# Antibody mutants against a Christensenella transcriptional regulatory protein

The target is a transcriptional regulatory protein from Christensenella: MGGWVPAIKRRKDGTFMRIMVDNLAVDIDNRTVRRGDEDIRLTAKEYEVLKYLALHKDKIVSRAELLEHVWDCDYDCFSNVVDVYIRFLRAKIDDGHQKKLIKTFRKQGYSLTA

The starting antibody Fv, numbered sequentially along each chain, is: VH: QVQLQESGPGLVKPSETLSLTCTVSGFTYEKPFDHWVRQAPGKGLEWLGVIFDGESTYYNTPFTSRLTISVDTSKNQFSLKLSSVTAADTAVYYCARMEDRAFAHWGQGTLVTVSS VL: EIVLTQSPDFQSVTPKEKVTITCRASQSLDDWLHWYQQKPDQSPKLLIKHATTLESGIPSRFSGSGSGTDFTLTINSLEAEDAATYYCQQTEDLPLTFGQGTKLEIK

Structure prediction before any mutation:
């Protein structure tokens, strides 16, 4: 509970309205994304990947988990499409910034973390 | 200011491997997305695949077993290999670089004919 | 896989006329739809990105409109040099796909 509280707002039903990671804001209600003062335009797939990572902020999310939740792909599905979308997200969120927020954990997956 | 140029043999025999290189010059931004597209004579554009982060690739479904895209960053080149070709692989092959999700830069194209 | 269907396949047009080409997507693209011009024996050239944004150096007679599933490319006063094949392309999802093309010829 500590460490993440001031940047995360919850509704009474436990859903998130906005998730903060450093200066990245993911507004789930409005489907908008900002980093600092910059509005970031994402495709639908890019947004769904980022949203899932944000909902699991500071945790490692596997490729298989992203495939299942974003591409509705059964657990036996194999595809490197997740890696492409992580690179697309990095181009829009991390490139040009000193602090990189999308982290790779080899053989485990990805995390959105400060 | 980015310029792309395809090179490679224009004639390939059936069952052999088609091999092309795209040379990139001019200004480049960090960690580009580089693509191959082809166009059979009189037909539309067909996306083949992308390479990014120096070695990561995604291929269009019909080509996953035959297509290899690779990069040589020291030469500013990326390459296409398509194995087991048939006459259906006769096409103009383009390399392209993506900017802001659009193909802003294209090579001039090179015709590859698959014939005995 | 997202299918893009262009209309018409072919159109013969008189200079100075207004031309409209449509692109329909099998699922929503928001505005991740781009238009290319390809003249005979040339590589494609980007005209319009993100459905409506005119690429630098492209004449203002070209415009794009639409979002979601229905998109339009408009040439407001056709010039002879506009005789070409036009393609829409989506980058919402992989694999990347093109429409089948619309060929414009001068009467």
């Amino acid at each position: 509970m500590g460490g993440w509280v001031p940047a995360i707002k919850r509704r009474k039903d436990g859903t998130f309205m906005r998730i903060m990671v450093d200066n990245l804001a993911v507004d789930i209600d409005n489907r908008t994304v900002r980093r600092g003062d910059e509005d970031i335009r994402l495709t639908a797939k890019e947004y769904e990947v980022l949203k899932y990572l944000a909902l699991h902020k500071d945790k490692i999310v596997s490729r298989a988990e992203l495939l299942e939740h974003v591409w509705d792909c059964d657990y036996d599905c194999f595809s490197n499409v997740v890696d492409v979308y992580i690179r697309f997200l990095r181009a829009k969120i991390d490139d040009g910034h000193q602090k990189k927020l999308i982290k790779t954990f080899r053989k485990q997956g990805y995390s959105l973390t400060a | 200011q980015v310029q792309l140029q395809e090179s490679g043999p224009g004639l390939v025999k059936p069952s052999e491997t088609l091999s092309l290189t795209c040379t990139v010059s001019g200004f480049t931004y960090e960690k580009p997305f580089d693509h191959w597209v082809r166009q059979a004579p009189g037909k539309g554009l067909e996306w083949l695949g992308v390479i990014f982060d120096g070695e990561s690739t995604y291929y269009n479904t019909p080509f996953t077993s035959r297509l290899t895209i690779s990069v040589d960053t020291s030469k500013n080149q990326f390459s296409l290999k398509l194995s087991s070709v048939t006459a259906a692989d006769t096409a103009v092959y383009y390399c392209a670089r993506m900017e802001d999700r659009a193909f802003a830069h294209w090579g001039q194209g090179t015709l590859v004919t698959v014939s005995s | 896989e997202i299918v893009l269907t262009q209309s018409p396949d072919f159109q013969s047009v008189t200079p100075k006329e207004k031309v409209t080409i449509t692109c329909r997507a099998s699922q929503s693209l928001d505005d991740w739809l781009h238009w290319y011009q390809q003249k005979p024996d040339q590589s494609p050239k980007l005209l319009i990105k993100h459905a409506t944004t005119l690429e630098s150096g492209i004449p203002s007679r070209f415009s794009g409109s639409g979002s979601g599933t229905d998109f339009t490319l408009t040439i407001n006063s056709l010039e002879a040099e506009d005789a070409a094949t036009y393609y829409c392309q989506q980058t919402e999802d992989l694999p990347l796909t093109f429409g089948q093309g619309t060929k414009l010829e001068i009467k």

All structures and effects on binding described here come from computation, not from experiment.

## VL L94Y

VL L94, in CDR-L3, rests against target V81, V84 and Y85, and its backbone hydrogen-bonds to Y85. Is the L94Y mutant predicted to bind the target more strongly?

No, it appears to bind far more weakly, and the starting design remains the running best. The mutant cannot be placed reliably on the target. A plausible reason is that tyrosine is too bulky for this hydrophobic patch of helix.

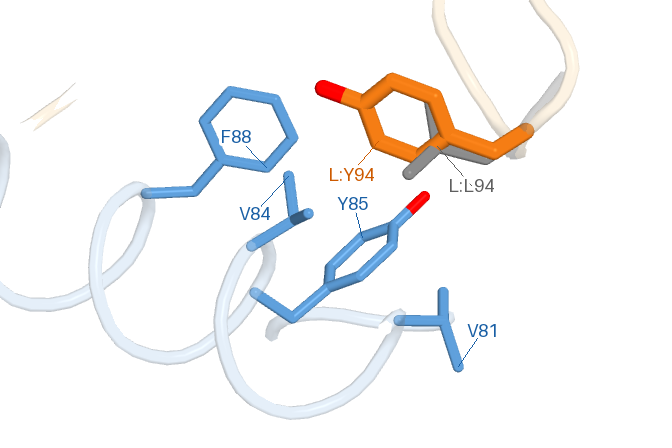
VL L94Y is laid onto the earlier design's pose, with the old side chain in gray, the new one in orange and target V81, V84, Y85 and F88 in blue. The close-ups each come from a single predicted structure, whose polar contacts are dashed; a bond that most other predictions lack is treated as absent in the text.

## VH Y58K

VH Y58, in CDR-H2, lies against target N80, V81 and V84. Suppose someone swaps in lysine. Would that be an upgrade for binding?

No, it is a large predicted downgrade, so Y58 stays. No dependable binding arrangement emerges. The target's valines probably suit a broad aromatic ring much better than a flexible chain with a charged tip.

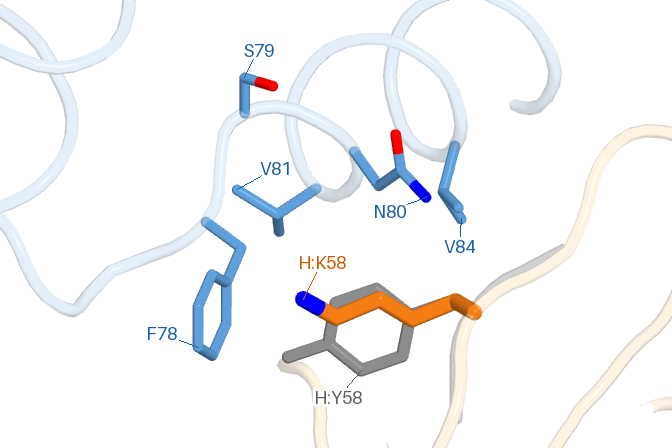
VH Y58K is shown with target F78, S79, N80, V81 and V84.

## VH F33M

VH F33, in CDR-H1, presses on R87 and F88 in a target helix. What happens to affinity when F33M is introduced?

Predicted affinity holds steady, and the running best keeps F33. Methionine touches the same target residues, which suggests that a nonpolar side chain of similar size can stand in for the ring.

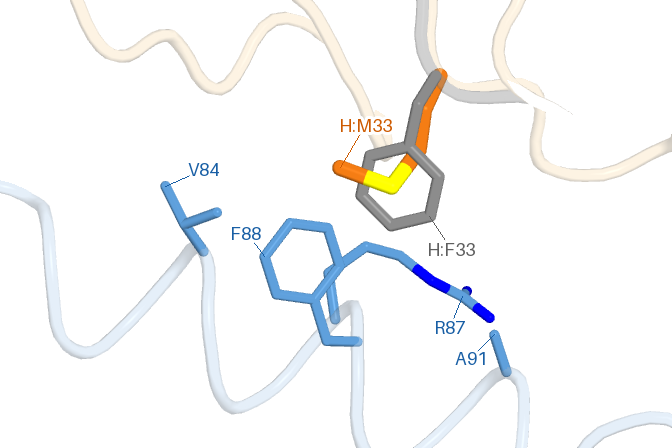
VH F33M is shown with target V84, R87, F88 and A91.

## VH T57S

VH T57, in CDR-H2, makes a backbone hydrogen bond to N80 in a target loop. Is the T57S mutant predicted to bind more strongly?

Yes, it appears to, and it becomes the running best. Serine keeps the same backbone bond, so the contacts do not explain the gain. Shedding threonine's methyl group may let the binder loop settle more comfortably.

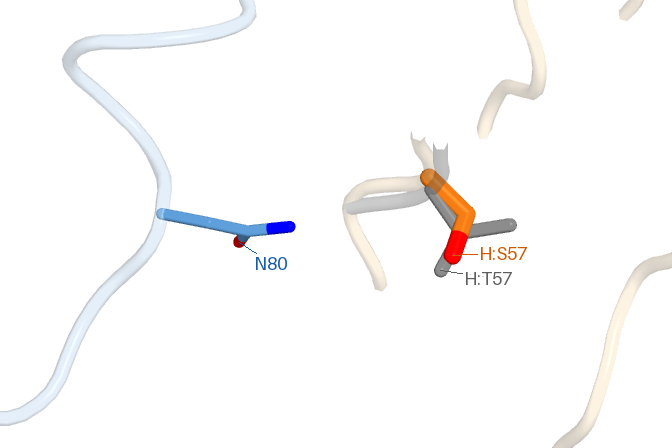
VH T57S is shown with target N80.

## VH F52Q

VH F52, in CDR-H2, covers target D83, V84 and R87. Would swapping in glutamine be an upgrade?

No, it is a predicted downgrade, and F52 is retained. Glutamine reaches only target R87, and VH Y58 also loses its packing against target N80 and V84. The phenyl ring seems both to cover the helix and to support its aromatic neighbor, which a smaller, polar side chain does less well.

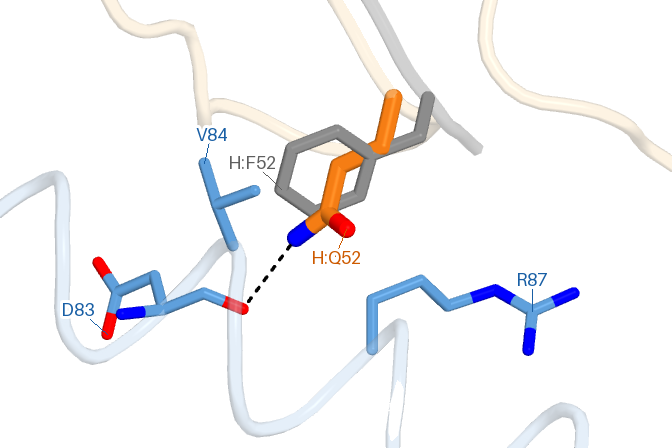
VH F52Q is shown with target D83, V84 and R87.

## VL W32Y

VL W32, in CDR-L1, lies along the target loop at R41, L42 and T43. What happens to affinity with W32Y?

Computed affinity stays about level, so the running best keeps W32. Tyrosine's packing is limited to target T43, but it adds a hydrogen bond to target K92. That bond may make up for the smaller ring's reduced coverage.

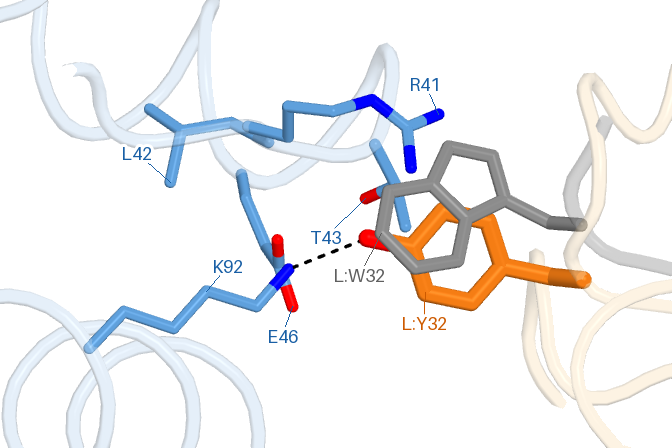
VL W32Y is shown with target R41, L42, T43, E46 and K92.

## VL D93W

In the running best, VL D93 of CDR-L3 sits against target K45, forms a salt bridge with it and hydrogen-bonds to target Y85. Is the D93W mutant predicted to bind more strongly?

No, it appears to bind much more weakly and is set aside. Its placement is too uncertain to read contacts from. Tryptophan removes a charge and adds considerable bulk, and this mutant alone cannot separate those effects.

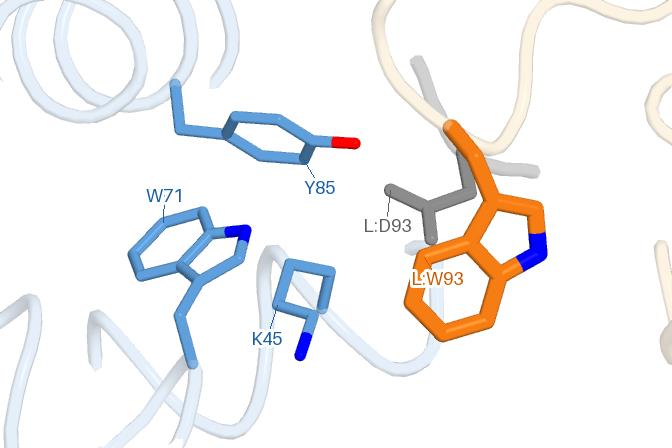
VL D93W is shown with target K45, W71 and Y85.

## VL L94I

VL L94 nestles against target V81, V84 and Y85, with a backbone hydrogen bond to Y85. Suppose isoleucine takes its place. Is that an upgrade?

No, the prediction is more of a wash, and L94 stays. Isoleucine preserves both the packing and the backbone bond. Taken with L94Y, this suggests that the patch accepts a medium-sized aliphatic side chain with either branching pattern.

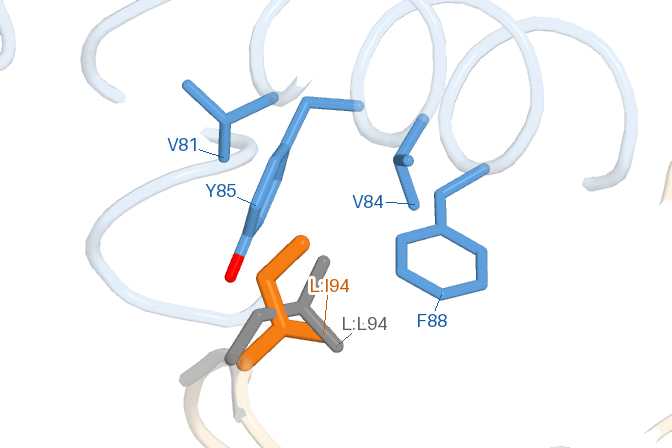
VL L94I is shown with target V81, V84, Y85 and F88.

## VL D93S

VL D93 pairs its charge with target K45 and hydrogen-bonds to target Y85. What happens to affinity when serine replaces it?

Modelled affinity is essentially unchanged, and the running best keeps D93. Serine loses the salt bridge and only grazes target Y85. Aspartate's polar contacts therefore seem dispensable, which points to bulk as the likelier problem with D93W.

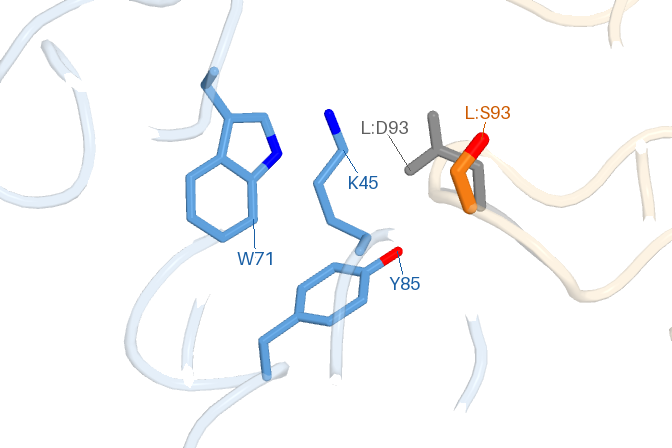
VL D93S is shown with target K45, W71 and Y85.

## VL W32T

VL W32 spreads its indole ring across target R41, L42 and T43. Is the W32T mutant predicted to bind more strongly?

No, it appears to bind more weakly, so W32 remains. Threonine makes only glancing contact with target T43. Since tyrosine is tolerated here, the position probably needs the reach and surface of a large side chain such as an aromatic one.

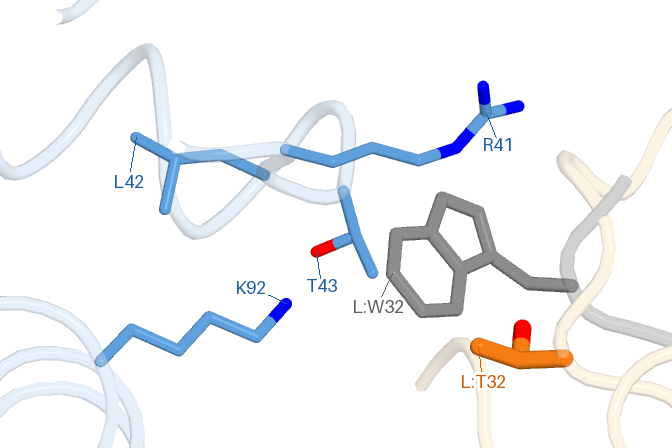
VL W32T is shown with target R41, L42, T43 and K92.

## VH F33W

VH F33 sits against target R87 and F88. Would tryptophan in its place be an upgrade for binding?

No, it is a severe predicted downgrade, and F33 is kept. The mutant has no trustworthy modelled position on the target. Given that methionine fits, the likely explanation is that the larger, rigid indole overfills the space beside the helix.

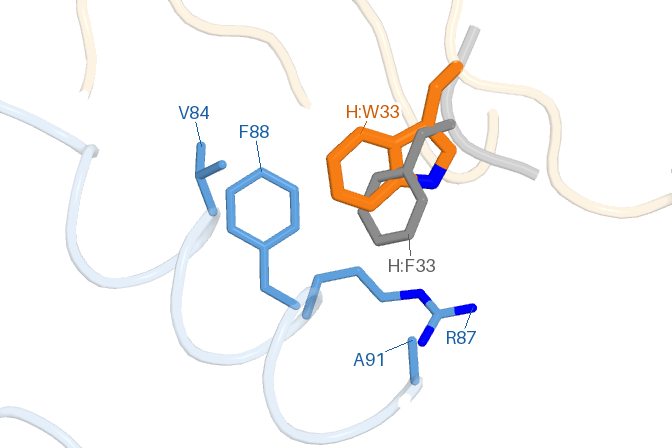
VH F33W is shown with target V84, R87, F88 and A91.

## VL D31T

VL D31, in CDR-L1, forms a salt bridge with R41 in a target loop. What happens to affinity when D31T is introduced?

Predicted affinity rises, and the running best now carries VH T57S + VL D31T. Threonine hydrogen-bonds to target R41 in place of the salt bridge, an exchange that does not itself explain the gain. With VL D30 next door, a second negative charge may be unnecessary, and a neutral group costs less to pull out of water.

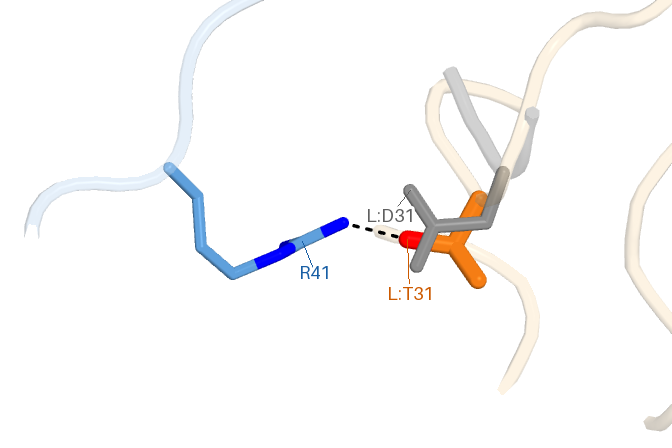
VL D31T is shown with target R41.

## VH F33Q

In the running best, VH F33 touches target A91 as well as R87 and F88. Is the F33Q mutant predicted to bind more strongly?

No, it appears to bind far more weakly and is dropped. Glutamine touches only target F88. Packing is also lost between VH F52 and target D83, and between VH D53 and target R87. Glutamine is close in size to the tolerated methionine, so its polarity is the likely culprit.

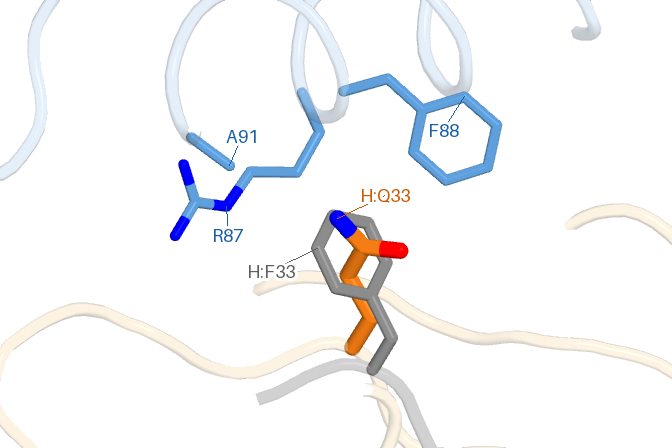
VH F33Q is shown with target R87, F88 and A91.

## VH R101K

VH R101, in CDR-H3, forms a salt bridge with target E46 and leans on target F88, close to the like charge of target K92. Suppose someone swaps in lysine. Would that be an upgrade?

Yes, it is a predicted upgrade, and R101K joins the running best. Lysine keeps those interactions and also packs against K92, despite their shared charge. Elsewhere, VH E30 and VH F52 gain backbone hydrogen bonds to target R87, while VH D53 loses its salt bridge and packing there, and VL E92 stops packing against target T43. The slimmer lysine may fit better, though the wider rearrangement could also contribute.

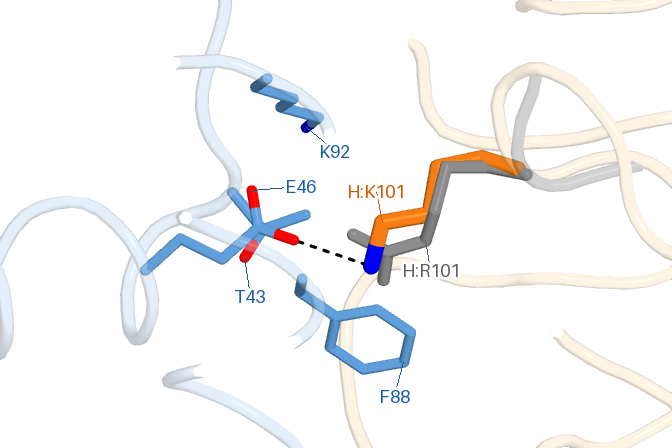
VH R101K is shown with target T43, E46, F88 and K92.

## VH K101V

VH K101 now pairs with target E46 and lies against target F88 and K92. What happens to affinity when it becomes valine?

Predicted affinity falls sharply, so K101 stays. Valine makes no lasting contact with the target, and the backbone bonds from VH E30 and VH F52 to target R87 disappear. VH D53 regains its salt bridge to R87 and VL H50 engages target R41, apparently without compensating. The position seems to need length, positive charge or both.

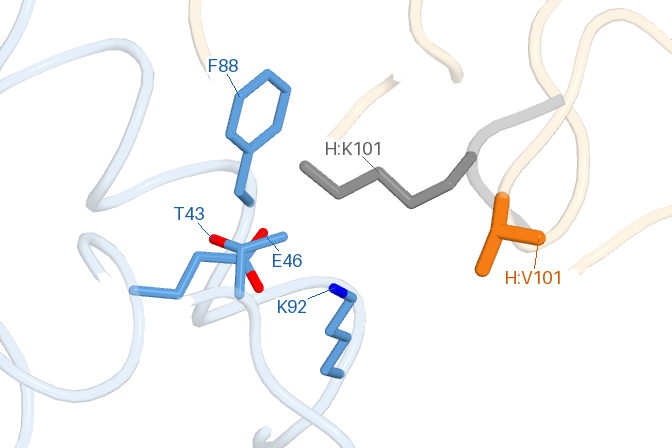
VH K101V is shown with target T43, E46, F88 and K92.

## VH T57S + VH R101K + VL D31T

The best design overall carries these three mutations and is predicted to bind far more strongly than the start, with a confidently modelled interface. Its sequence is: VH: QVQLQESGPGLVKPSETLSLTCTVSGFTYEKPFDHWVRQAPGKGLEWLGVIFDGESSYYNTPFTSRLTISVDTSKNQFSLKLSSVTAADTAVYYCARMEDKAFAHWGQGTLVTVSS VL: EIVLTQSPDFQSVTPKEKVTITCRASQSLDTWLHWYQQKPDQSPKLLIKHATTLESGIPSRFSGSGSGTDFTLTINSLEAEDAATYYCQQTEDLPLTFGQGTKLEIK

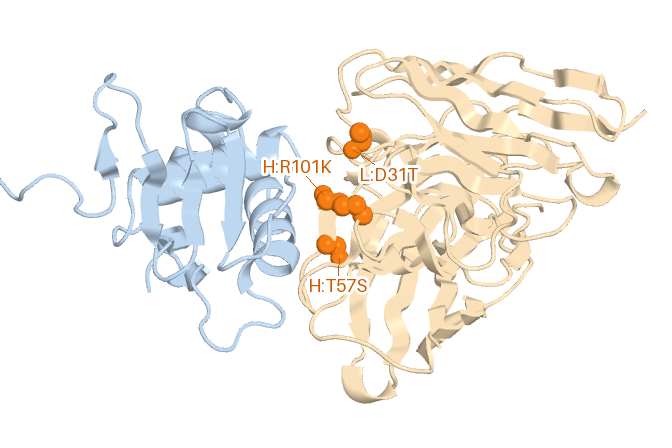
The whole complex has the target in pale blue and the binder in pale orange, with VH S57, VH K101 and VL T31 as orange spheres.

## What this target wants from a binder

The predictions favor well-fitted hydrophobic cover for the target helix from V81 to A91. That means aromatic rings at VH 52 and VH 58, phenylalanine or methionine at VH 33, and leucine or isoleucine at VL 94.

Around that core, they favor a long, positive side chain at VH 101 to reach target E46, with lysine ahead of arginine. Beside the target's R41 to T43 loop, tryptophan or tyrosine suits VL 32, and threonine outranks aspartate at VL 31. Serine is preferred to threonine at VH 57, while VL 93 accepts either aspartate or serine, so not every salt bridge needs preserving.

The predictions argue against oversized rings (tryptophan at VH 33 or VL 93, tyrosine at VL 94), polar or charged replacements over the helix (glutamine at VH 33 or VH 52, lysine at VH 58), and short side chains where reach appears to matter (threonine at VL 32, valine at VH 101).